# Mutations in a minibinder against bleomycin resistance protein

The target was the bacterial bleomycin resistance protein.

Target sequence: MKFNKTIPELPVFNLEQSKQFYLDVLKFKVEYERLEEHFVFLSKDGNQVMLEEIHDSGWNTAELTYPLGRGINLSFEISAIDSFYQEIVSKEVPLFREITISRYEGADGLIVQKEFLIQDPNGYLLRFTD

Starting binder sequence: GKVEFLATASKSELSDKAWLFLSVKKNGATPMTAPLVPSIDDLNNEDIIRALLVQLGVNPDAELVIVPTKSPTGKPAKKVTVDEKDVQ

The predicted pose of the binder on its target:
């Protein structure tokens, strides 16, 4: 497996619950995991993310309380965004923002970008784009 | 004032359980993925809904007004209203 040059590591409240959400609902896959460290490495469409359960010896700069990730969002470029969005809606997942089409002028003509946002069980704001 | 939550549920694809989601109607989604609940019928279980609301900062003694509604896809859902004073 080839690691991306930047890979976010997200502390989570409950690793098994978070892992199940990412696999079942968001259709990420497990690349590997280290059970003794409460750690899993996930991927989807070339995006990579690490999850680690919050623990006392972690590198926490302050107490971690819901929602996690305040002020940031993670942007995941995925293929077939319309079908993915329809799957998310069909599963009754609450939306932070409905799918939106942005149009702006680029160097070689009109650029069209689609995106939608959800929060994961920890409160991390996830943006999915085409 | 009042705060309105929407509770929705869907079957898990990877297990025989269901996801029970909770969101705030006004300014975005706060999905709560509790441990998977035994069935989609747990949408009718007030104790489970209260436990999820407490995780989101609702006073455990709050008066809940729970009424049936429809999810965005037209499936059974619950609208849960609490007094703003009971939400942190």

All structures and binding effects described here came from computation rather than experiment.

## Design 1: E13L

E13L made a poorer predicted binder than the starting sequence, which served as the template until a design improved on it. Binder loop residue Glu13 had formed salt bridges with target Lys27 and Lys91. Leucine kept only the backbone hydrogen bond to target Asp24, suggesting that those bridges outweighed any repulsion between glutamate and that aspartate.

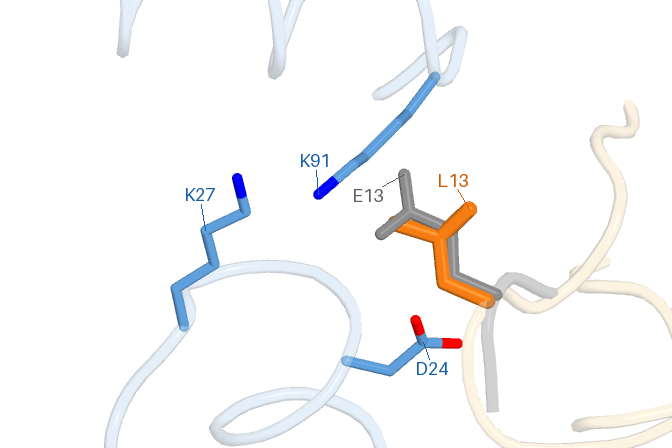
E13L is shown with the old side chain in gray, the new one in orange, and target Asp24, Lys27 and Lys91 in blue. The close-ups each come from a single predicted structure, whose polar contacts are dashed; some don't hold up in repeat predictions, and the text doesn't count them.

## Design 2: S23I and T73N

With S23I and T73N, the design was a poorer predicted binder. Binder Ile23, on strand 2, lay against target Pro94 as serine had. In a binder loop, Asn73 still engaged target Glu92 but traded threonine's packing against target Val89 for a hydrogen bond to its backbone. Either mutation could have caused the decline.

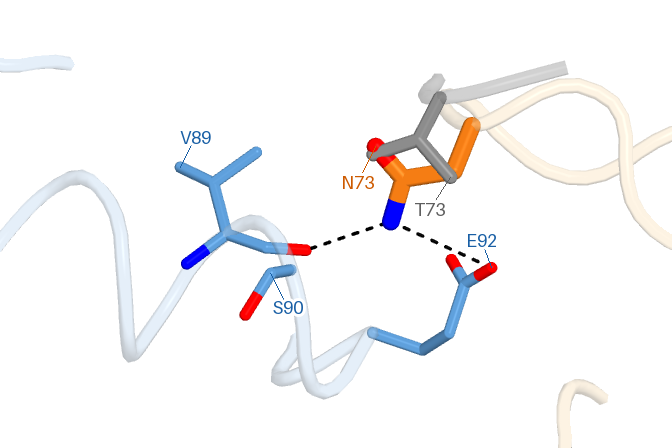
T73N is shown with target Val89, Ser90 and Glu92.

## Design 3: F21I and P31H

Combining F21I and P31H gave a poorer predicted binder. On binder strand 2, Ile21 still met target Glu92, Val93 and Pro94, though perhaps less fully than the aromatic ring had. Binder position 31 remained peripheral, and binder Thr8 lost its hydrogen bond to the target Glu92 backbone.

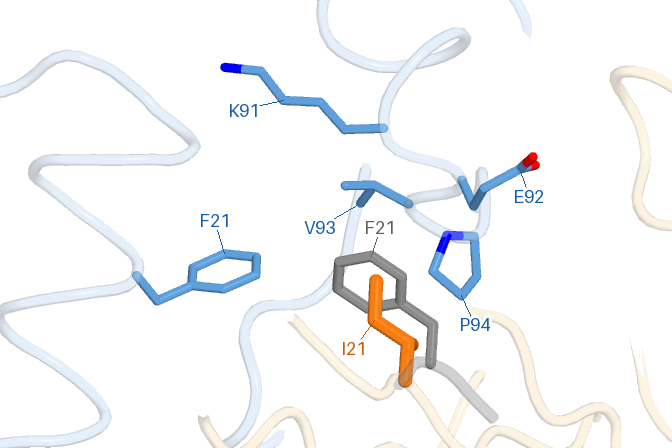
Binder mutation F21I appears beside the target's own Phe21, Glu92, Val93 and Pro94.

## Design 4: W19F and P31Y

W19F with P31Y produced a comparable predicted binder, and the template stayed. On binder strand 2, phenylalanine preserved tryptophan's packing against target Gln20, Phe21, Asp24 and Val25 but lost the hydrogen bond to Asp24. Binder Tyr31 only grazed the target. Aromatic packing may have mattered more than that bond, although new contacts elsewhere could have compensated.

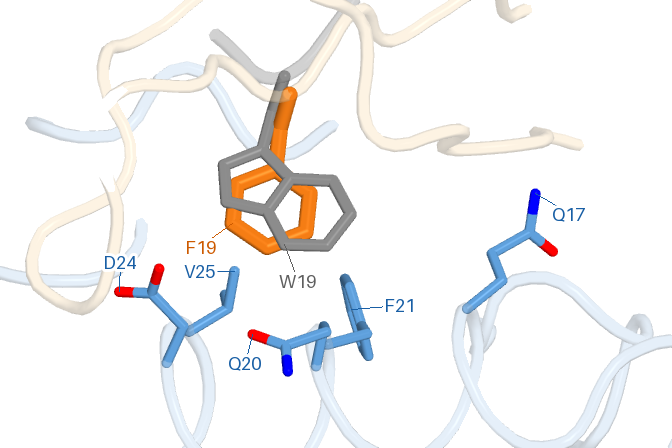
W19F is shown among target Gln17, Gln20, Phe21, Asp24 and Val25.

## Design 5: E13M and A29S

The E13M and A29S design was a poorer predicted binder. Binder Met13, like leucine earlier, could not pair with target Lys27 and Lys91, a likely cost. On binder strand 3, Ser29 replaced alanine's nonpolar contacts with target Leu95 and Phe96 by hydrogen bonding to the Leu95 backbone, with unknown effect of its own.

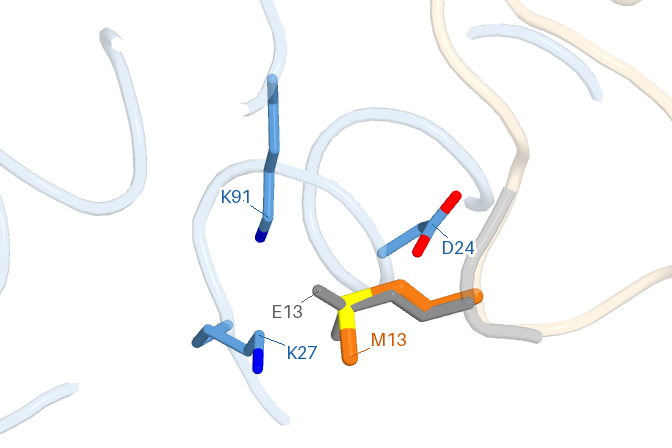
E13M appears with target Asp24, Lys27 and Lys91.

## Design 6: S12Y and E13W

S12Y and E13W together made a far poorer predicted binder. Binder Ser12 had hydrogen-bonded to target Asp24, and binder Glu13 had paired with the target's lysines. The variant could not be placed reliably, so its contacts were unknown. Two bulky aromatics plausibly suited this polar site badly.

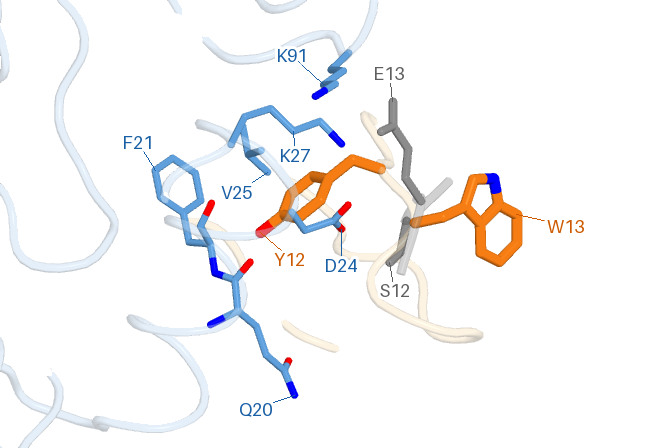
S12Y and E13W are laid onto the template's pose, near target Asp24, Lys27 and Lys91.

## Design 7: L14D and P72K

Introducing L14D and P72K yielded a poorer predicted binder. Binder loop residue Leu14 had rested against target Leu23 and Asp24. Aspartate lost the Leu23 contact and put an unpaired negative charge beside Asp24, which was probably unfavorable. In another loop, binder Lys72 gained a salt bridge to target Glu98, while binder Thr73 stopped packing against target Glu92.

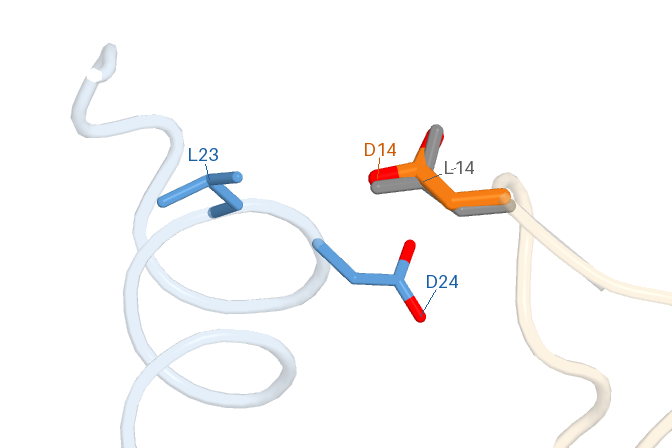
L14D is shown beside target Leu23 and Asp24.

## Design 8: T30L

T30L made a better predicted binder and became the template. On binder strand 3, threonine had only brushed target Gln119, whereas leucine settled against target Leu95 and Phe96. Covering this hydrophobic patch probably explained the gain in this sequence background.

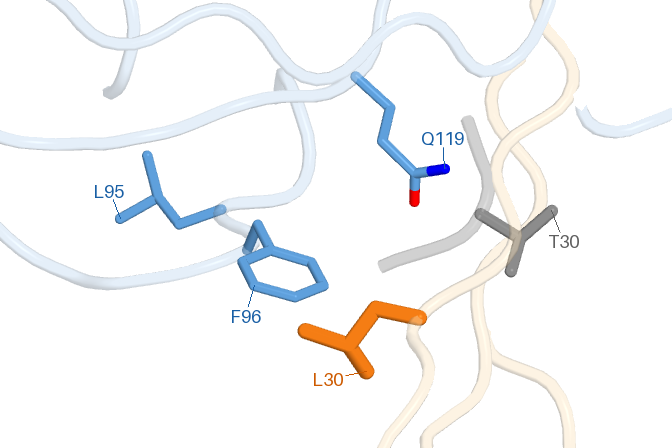
T30L appears with target Leu95, Phe96 and Gln119, the old binder laid onto the new pose.

## Design 9: P31V and P35L

With P31V and P35L, the design was a better predicted binder, and both joined T30L in the template. Their own contacts changed little: binder Val31 met target Tyr66 as proline had, and binder Leu35 still hardly reached target Gln17. Between them, binder Met32 gained a backbone hydrogen bond to target Gln119, and binder Thr33 bonded to the target Pro121 backbone. Proline restricts the backbone and lacks an amide hydrogen, so replacing the pair may have let strand 3 fit more closely.

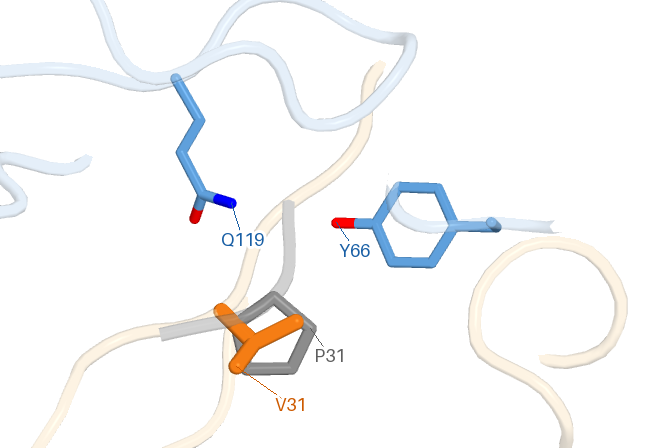
P31V is shown with target Tyr66 and Gln119.

## Design 10: S10E

S10E gave a poorer predicted binder than the new template. On binder strand 1, serine had hydrogen-bonded to the target Lys91 backbone. Glutamate lost that bond and brought its charge close to target Glu92, and both changes probably hurt.

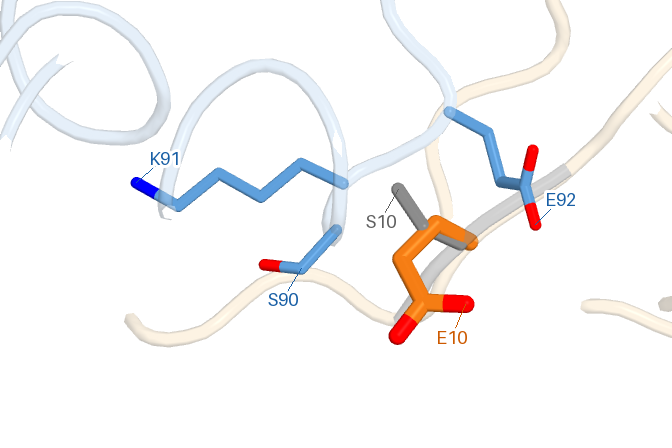
S10E appears beside target Ser90, Lys91 and Glu92.

## Design 11: E13H and F21H

Pairing E13H with F21H produced a far poorer predicted binder. No dependable bound arrangement emerged. Histidine could hardly have replaced binder Glu13 as a partner for the target's lysines, and it was more polar than binder Phe21, which had covered target Val93 and Pro94. Both sites may therefore have suffered.

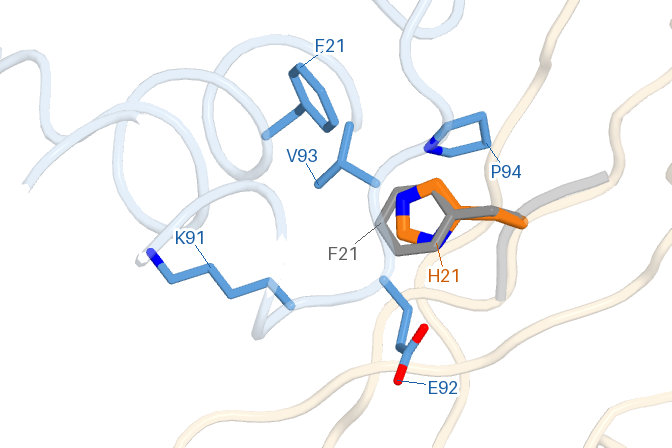
Binder mutation F21H is laid onto the template's pose beside target Phe21, Glu92, Val93 and Pro94.

## Design 12: S12H

The S12H design was a poorer predicted binder. Histidine exchanged serine's hydrogen bond to target Asp24 for one to target Gln20, while leaning against Asp24. Binder Leu14 lost its contacts with target Leu23 and Asp24, suggesting that the larger side chain displaced the loop.

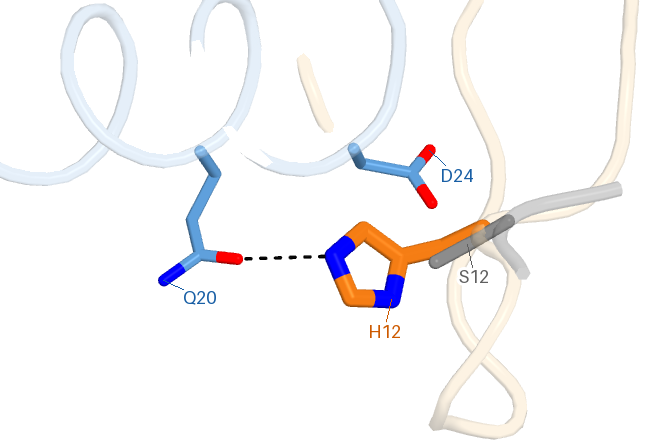
S12H is shown with target Gln20 and Asp24.

## Design 13: L30T and L36P

L30T and L36P resulted in a poorer predicted binder. Binder Leu30 had covered target Pro94, Leu95 and Phe96, a patch that threonine scarcely reached. Farther along strand 3, binder Pro36 lost leucine's packing against target Gln20 and its backbone hydrogen bond to target Gln17. Proline's inability to donate such a bond may have contributed.

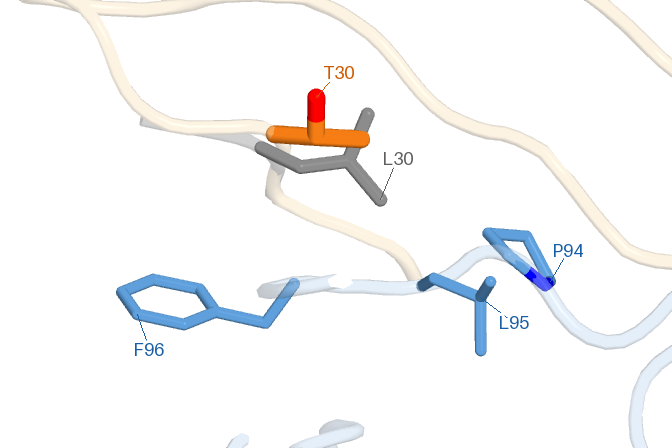
L30T appears with target Pro94, Leu95 and Phe96.

## Design 14: L56D and P72Y

Together, L56D and P72Y made a far poorer predicted binder. On binder helix 2, Leu56 had lain against target Tyr66, a contact that aspartate largely gave up. Binder Tyr72 added a hydrogen bond to the target Val93 backbone. Replacing a hydrophobic contact with a charge was a plausible cause, though losing the loop proline could also have mattered.

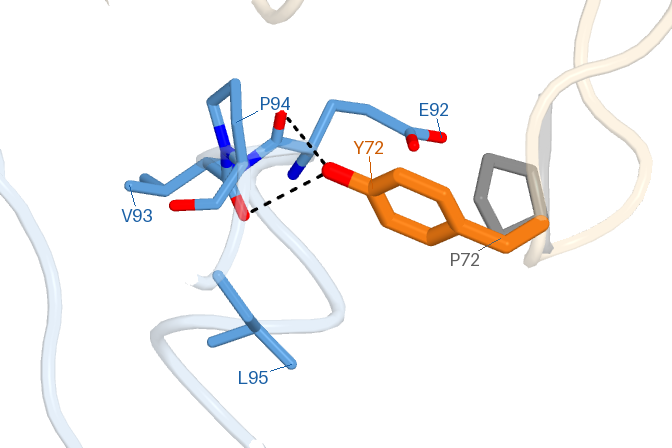
P72Y is shown near target Glu92, Val93, Pro94 and Leu95.

## Design 15: L14E and L30T

L14E with L30T gave a similar predicted binder, leaving the template unchanged. Like aspartate earlier, binder Glu14 lost contact with target Leu23 and sat near target Asp24, but its longer side chain formed a salt bridge with target Lys27. That may have offset its costs and any from the reduced packing of binder Thr30.

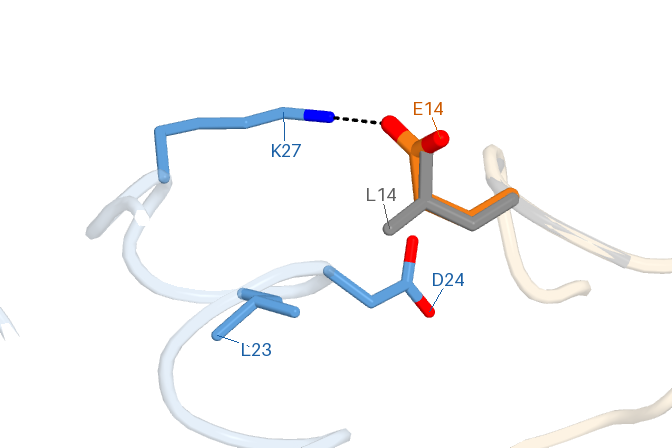
L14E appears beside target Leu23, Asp24 and Lys27.

## Design 16: L30T and V67E

The L30T and V67E design was a better predicted binder and became the template, undoing T30L. Binder Thr30 only skimmed the patch that leucine had covered, and binder position 67, on strand 4, had no lasting target contact before or after. Target Tyr66 now met binder Thr33 and Gln55 instead of Val31. These contacts did not clearly explain the gain.

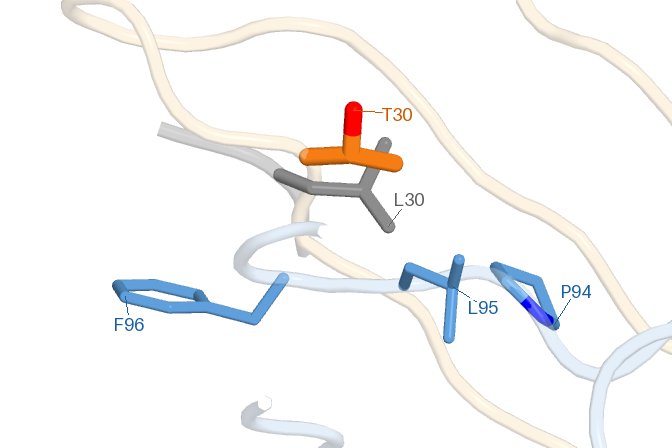
L30T is shown beside target Pro94, Leu95 and Phe96.

## Design 17: A9K and T73Y

A9K and T73Y led to a poorer predicted binder. Binder position 9, on strand 1, stayed at the fringe of target Glu92. Binder Tyr73 still lay against target Val89 and Glu92 but lost threonine's hydrogen bond to Glu92, a possible reason for the decline.

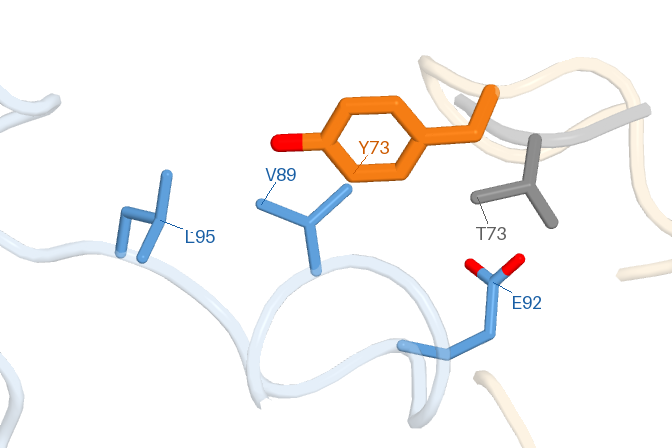
T73Y appears with target Val89, Glu92 and Leu95.

## The final design: P31V, P35L and V67E

Design 16 was the best overall and a far better predicted binder than the start.

Final sequence: GKVEFLATASKSELSDKAWLFLSVKKNGATVMTALLVPSIDDLNNEDIIRALLVQLGVNPDAELVIEPTKSPTGKPAKKVTVDEKDVQ

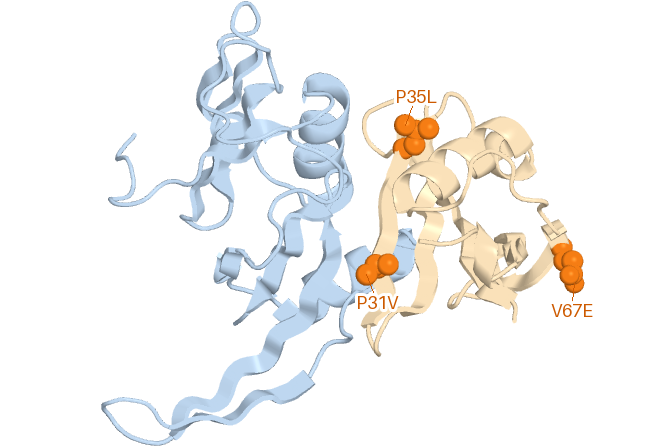
The final complex shows the target in pale blue and the binder in pale orange, with the P31V, P35L and V67E side chains as orange spheres.

## What the predictions favored

Around target Asp24, Lys27 and Lys91, the predictions favored a binder loop with small, polar Ser12, acidic Glu13 and nonpolar Leu14, although Glu14 was tolerated in one pairing. Near target Lys91 and Glu92, they favored the compact hydrogen-bonding side chains of binder Ser10 and Thr73.

Packing was carried by aromatic rings at binder positions 19 and 21, against the target's helix around Val25 and its loop around Pro94, respectively. Binder Leu36 and Leu56 added contacts with target Gln20 and Tyr66. Binder strand 3 fared better with Val31 and Leu35 together replacing prolines. Binder Leu30 helped in one background but was dispensable alongside Glu67, whose role remained unexplained.

The changes to avoid in the binder, several seen only in pairs, were bulk at 12, loss of the acid at 13, glutamate at 10, aspartate at 14 or 56, proline at 36, and smaller or more polar side chains at 21.